Nanobody variants against a Streptosporangium saharense subtilisin inhibitor domain

The nanobody covered an acidic loop studded with isoleucines, along with neighbouring helix and strand residues, on a subtilisin inhibitor domain-containing protein from Streptosporangium saharense.

Target sequence: MRTVKIVATVLTLTAATMPSPLSGAVSESAVTLSLSVGDSPARSVLLRCDRDDSRPSFATACGMLGRFGGDLTRMTYDIDMICDEERVPHTVSASGTWEGRAVRFEHTYDNRCELTALTGPVFSF

Starting nanobody: QVQLQESGGGLVQAGGSLRLSCAASGRTSSIFLMGWYRQAPGKEREFVATISLSGRTKYADSVKGRFTISRDNAKNTVYLQMNSLKPEDTAVYYCAAKTLEDRLSTRYYIRIRYWGQGTQVTVSS

Every structure and effect described here came from computation, not measurement. Numbering runs sequentially along each chain and follows no antibody scheme. All changes were to the binder, and the starting design was the first running best.

By the model's reckoning, changing S to Y at position 52 made a far weaker binder than the running best. This CDR2 serine had hydrogen-bonded to target D80, and the variant could not be placed reliably. A tyrosine ring was probably too bulky to sit so close to the loop.

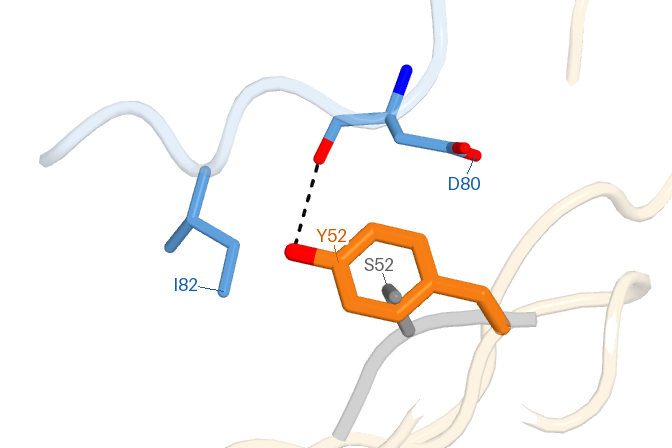
S to Y at position 52 near target D80 and I82, with the old side chain gray, the new one orange and target residues blue. These views use one predicted model apiece and draw its polar contacts as dashes; only those that persist from model to model count as bonds in the text.

A design with L to T at position 100 and R to H at position 111 was judged worse in predicted binding. In CDR3, L100 had rested on target I79, while R111 had formed a salt bridge with target E114 and a hydrogen bond to the M81 backbone. No dependable complex emerged, and neither change could be blamed alone.

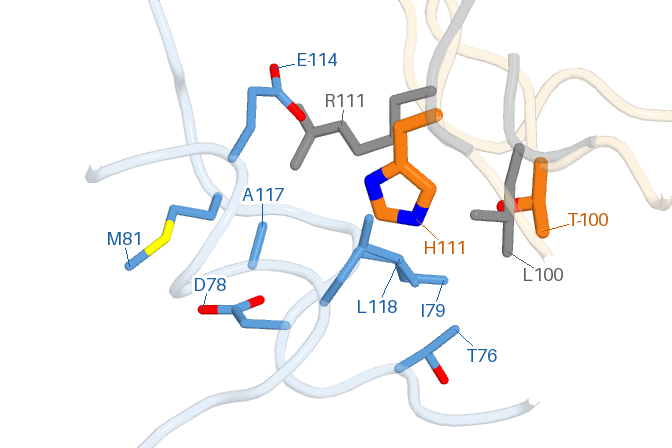
L to T at position 100 and R to H at position 111, near target I79, M81 and E114.

With R to Q at position 56, the nanobody was expected to bind more weakly. The arginine had formed salt bridges with target D78 and D80. The variant's placement was uncertain, but neutral glutamine presumably could not replace that attraction.

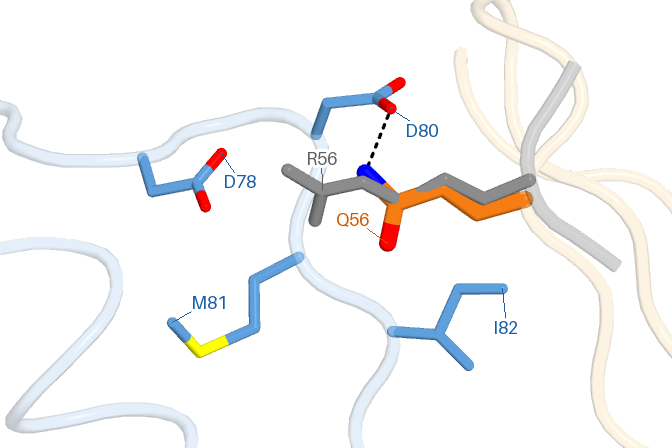
R to Q at position 56, near target D78 and D80.

The model rated Y to E at position 109 with R to D at position 111 a weaker binder. Binder Y109 had paired backbones with target T73 and lain against R74 and T76. The new contacts could not be trusted, although an aspartate at 111 might have been repelled by target E114.

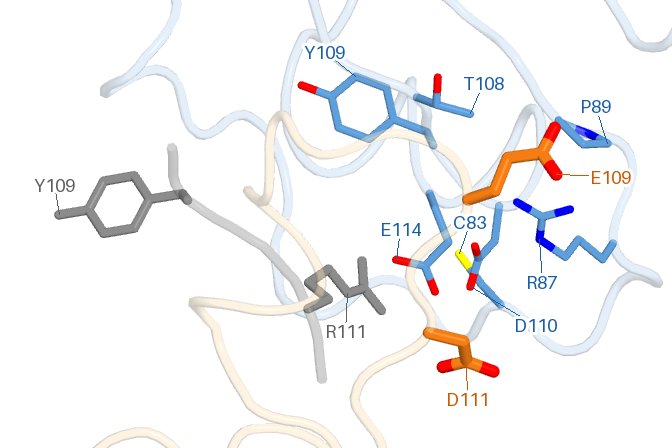
Y to E at position 109 and R to D at position 111, laid onto the earlier pose, with target C83, R87, D110 and E114.

Predicted binding was worse for S to N at position 54 with R to M at position 56. Both original residues had engaged target D80, the serine through a hydrogen bond. The variant found no convincing position, consistent with a need for positive charge at 56, though the asparagine may also have contributed.

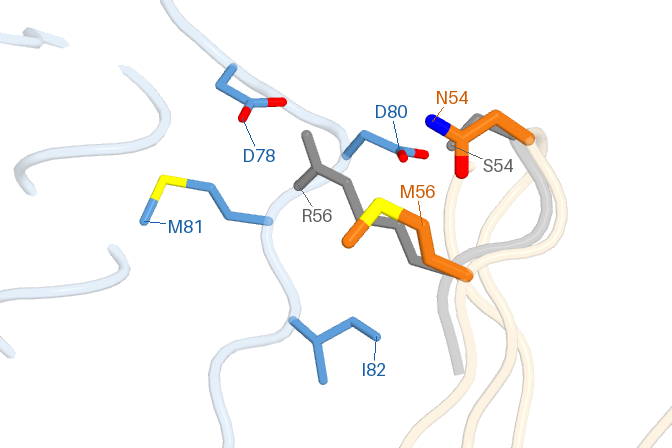
S to N at position 54 and R to M at position 56, laid onto the earlier pose near target D78 and D80.

A design combining L to M at position 100 with D to L at position 102 was computed to bind more weakly. It altered the side chain resting on target I79 and removed the acid paired with target R74. Without a reliable complex, the cause stayed unresolved.

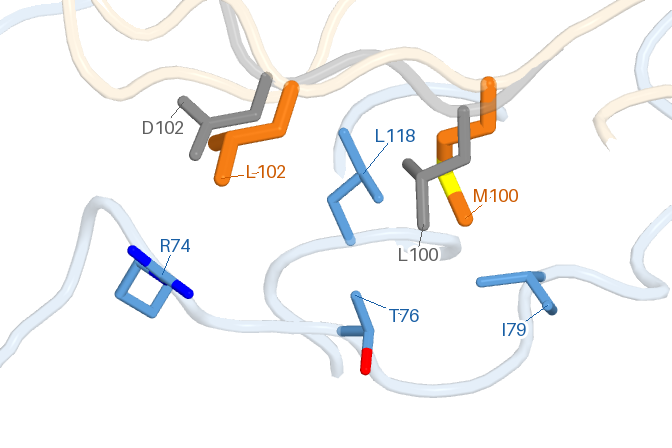
L to M at position 100 and D to L at position 102, near target R74 and I79.

As modelled, S to Y at position 54 with R to F at position 56 gave a weaker binder. How it would sit was unclear, but two aromatic rings seemed poor substitutes for the small hydroxyl and positive charge that had met the target's aspartates.

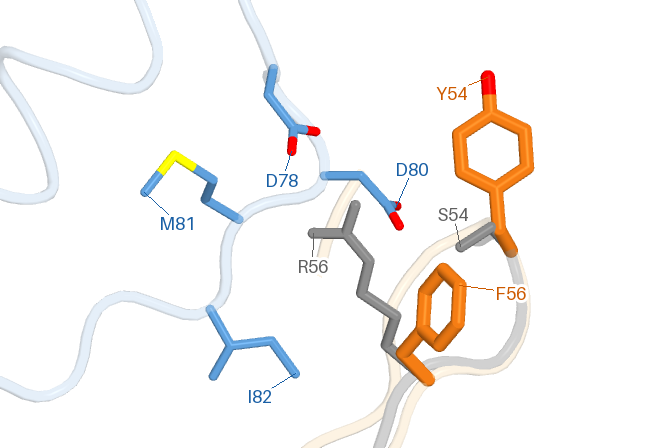
S to Y at position 54 and R to F at position 56, laid onto the earlier pose near target D78 and D80.

For D to F at position 102 with R to Y at position 111, predicted binding was about equivalent to the running best, which stayed unchanged. Both salt bridges gave way to packing, with F102 against target R74 and Y111 against target E114 and L118. Binder L100 also reached L118, while binder Y109 lost its hydrogen bond to R74. The new packing may have offset the lost polar contacts, so neither salt bridge appeared indispensable.

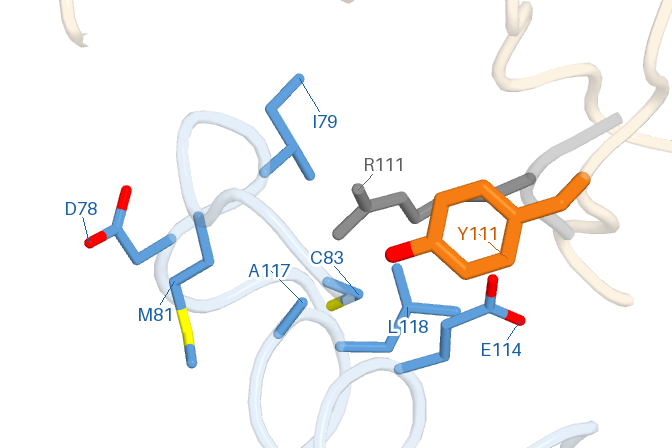
R to Y at position 111, near target M81, E114 and L118.

Changing L to P at position 33 was predicted to make binding far stronger, and this design became the running best. The CDR1 leucine had touched target I82, whereas proline lay against D80. Binder F32 also gained contact with D80, the S54 backbone hydrogen-bonded to it, and S52 met I82, although R111 left target A117. The compact, rigid proline may have let the target loop settle more closely against CDR1 and CDR2.

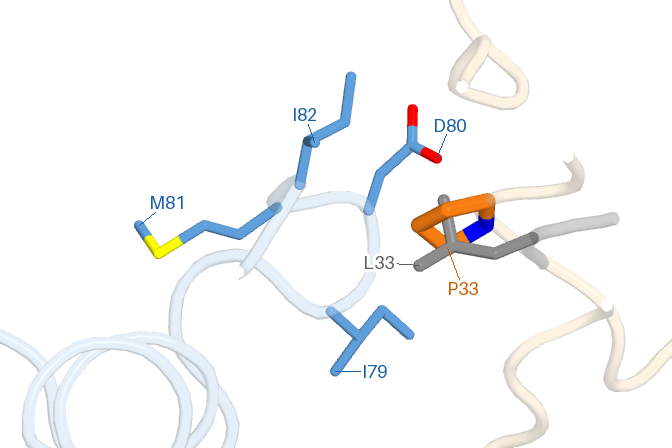
L to P at position 33, near target D80 and I82.

By the model's estimate, Y to A at position 108 with I to T at position 110 made a stronger binder, and both changes were carried forward. The tyrosine had contacted target T73 and H107, while alanine sat against F105 and H107. The isoleucine had only grazed the target, but threonine hydrogen-bonded to H107. Binder R111 also reached target L118. Either the reduced bulk or the new bond could have helped.

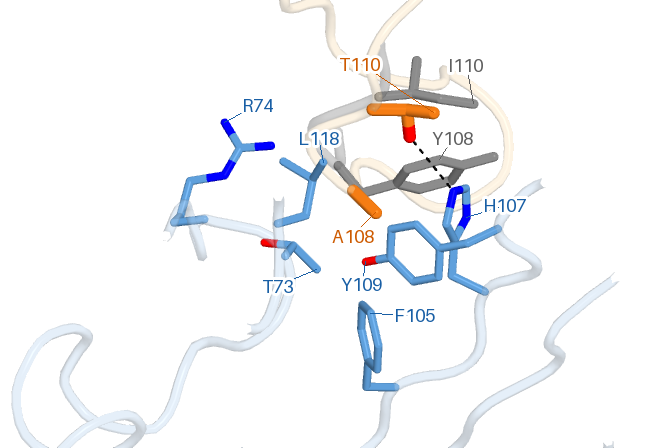
Y to A at position 108 and I to T at position 110, near target T73, F105 and H107.

Computed binding was better with T to F at position 57 and R to D at position 103, which became the running best. Direct contacts did not explain this, since position 57 still only brushed target I82 and position 103 still lay against target H107. Elsewhere, binder K98 gained a hydrogen bond to the target C83 backbone and binder K58 packed against target D84, while binder Y37 and R113 lost contact with target E85.

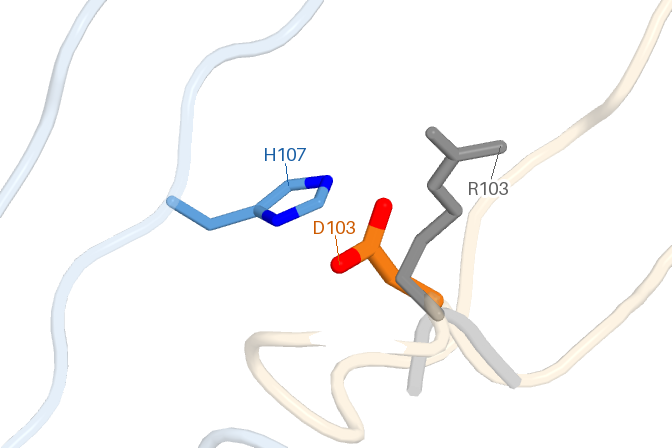
R to D at position 103, beside target H107.

With P to A at position 33 and D to Y at position 102, the nanobody was expected to bind more weakly than the running best. Alanine lost the proline's contact with target D80, and binder F32 and S52 lost packing on the same loop. Y102 traded the salt bridge with target R74 for packing and a backbone hydrogen bond at T73. The looser loop contacts hinted at the proline's value, without isolating it.

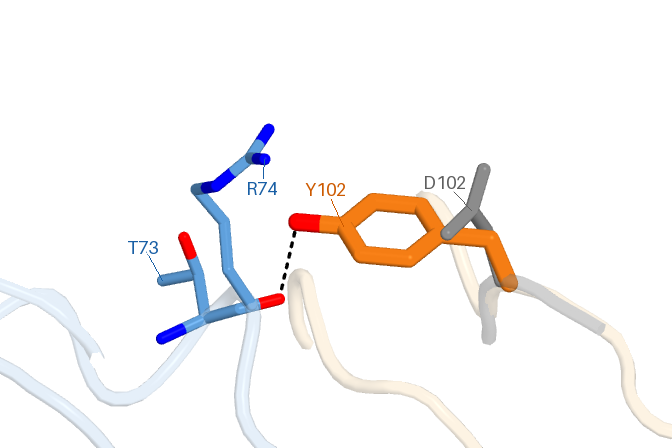
D to Y at position 102, near target T73 and R74.

The model reckoned P to R at position 33 with F to I at position 57 a weaker binder. R33 formed a salt bridge with target D80 and touched I82, but binder F32 and S52 again lost packing there, and I57 made no lasting contact. Close fit around the loop may have mattered more than another charge pair.

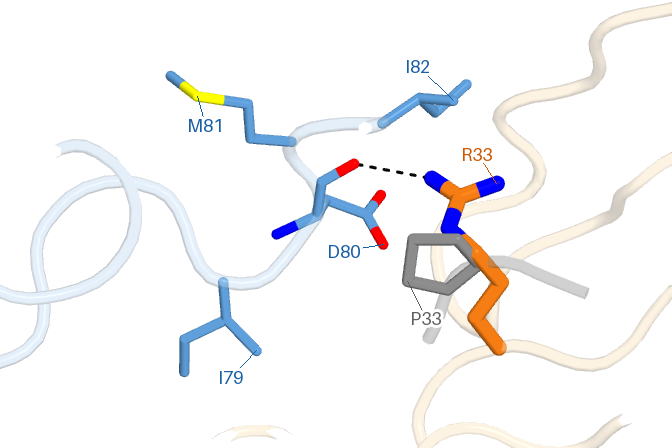
P to R at position 33, near target D80 and I82.

A design with D to R at position 103 and A to S at position 108 was judged worse in predicted binding. R103 held no stable contact, and S108 touched target T73 instead of F105 and H107. Binder T106 lost its hydrogen bond to H107, as did K98 to the target C83 backbone. Together, the changes apparently loosened CDR3 from the target strand.

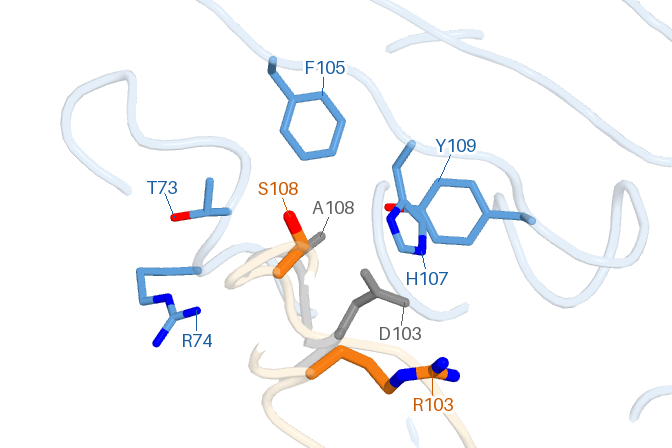
D to R at position 103 and A to S at position 108, near target T73, F105 and H107.

Changing I to F at position 51 and K to R at position 98 was computed to make binding far weaker. The lysine had linked target E114 and the C83 backbone, whereas arginine bonded to the D80 and M81 backbones instead. F51 lost a marginal contact with target I82. The larger arginine may have fitted poorly, or the phenylalanine may have disturbed CDR2.

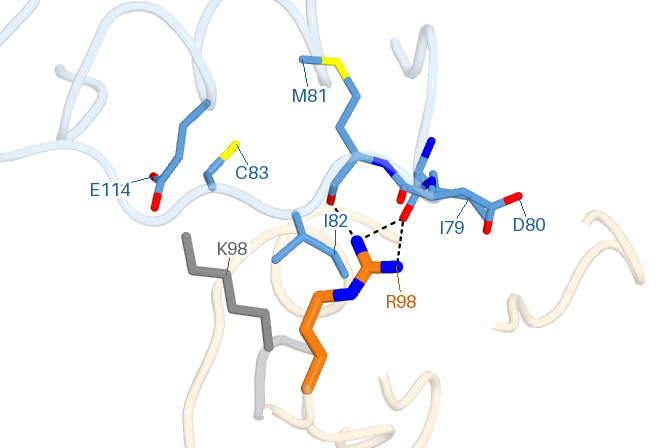
K to R at position 98, near target D80, M81, C83 and E114.

The best design overall carried P33, F57, D103, A108 and T110. Its interface was modelled with confidence, and its predicted binding was far better than that of the start.

Best sequence: QVQLQESGGGLVQAGGSLRLSCAASGRTSSIFPMGWYRQAPGKEREFVATISLSGRFKYADSVKGRFTISRDNAKNTVYLQMNSLKPEDTAVYYCAAKTLEDDLSTRAYTRIRYWGQGTQVTVSS

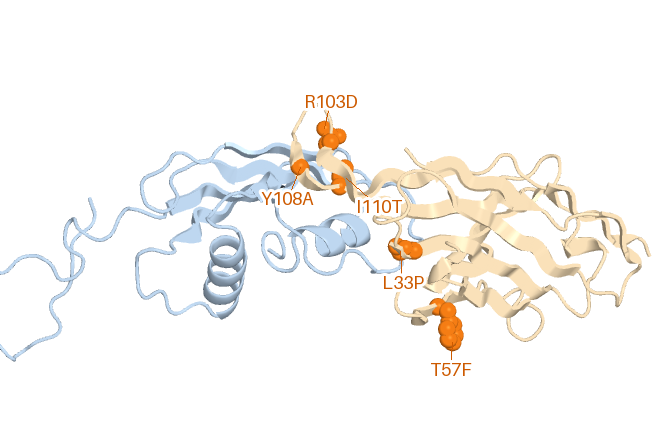
The whole final complex, with the target pale blue, the binder pale orange and side chains that differ from the start as orange spheres.

The predictions favored a close fit around the target's acidic loop, with proline at binder position 33 the only individually demonstrated gain. Small hydroxyl side chains at 52 and 54 met target D80, arginine at 56 paired with D78 and D80, and lysines at 58 and 98 paired with D84 and E114, respectively. Hydrophobic binder residues F32 and L100 covered target I79, and binder Y109 lay along target T73 to T76. Near target F105 and H107, the model preferred a small alanine at 108 together with a hydrogen-bonding threonine at 110, and it favored D103 alongside F57. Positions 102 and 111 accepted either their charged residues or a phenylalanine and tyrosine pair. The predictions argued against bulk at 52 and loss of charge at 56 and, less certainly because the changes came in pairs, against replacing P33, K98 or L100.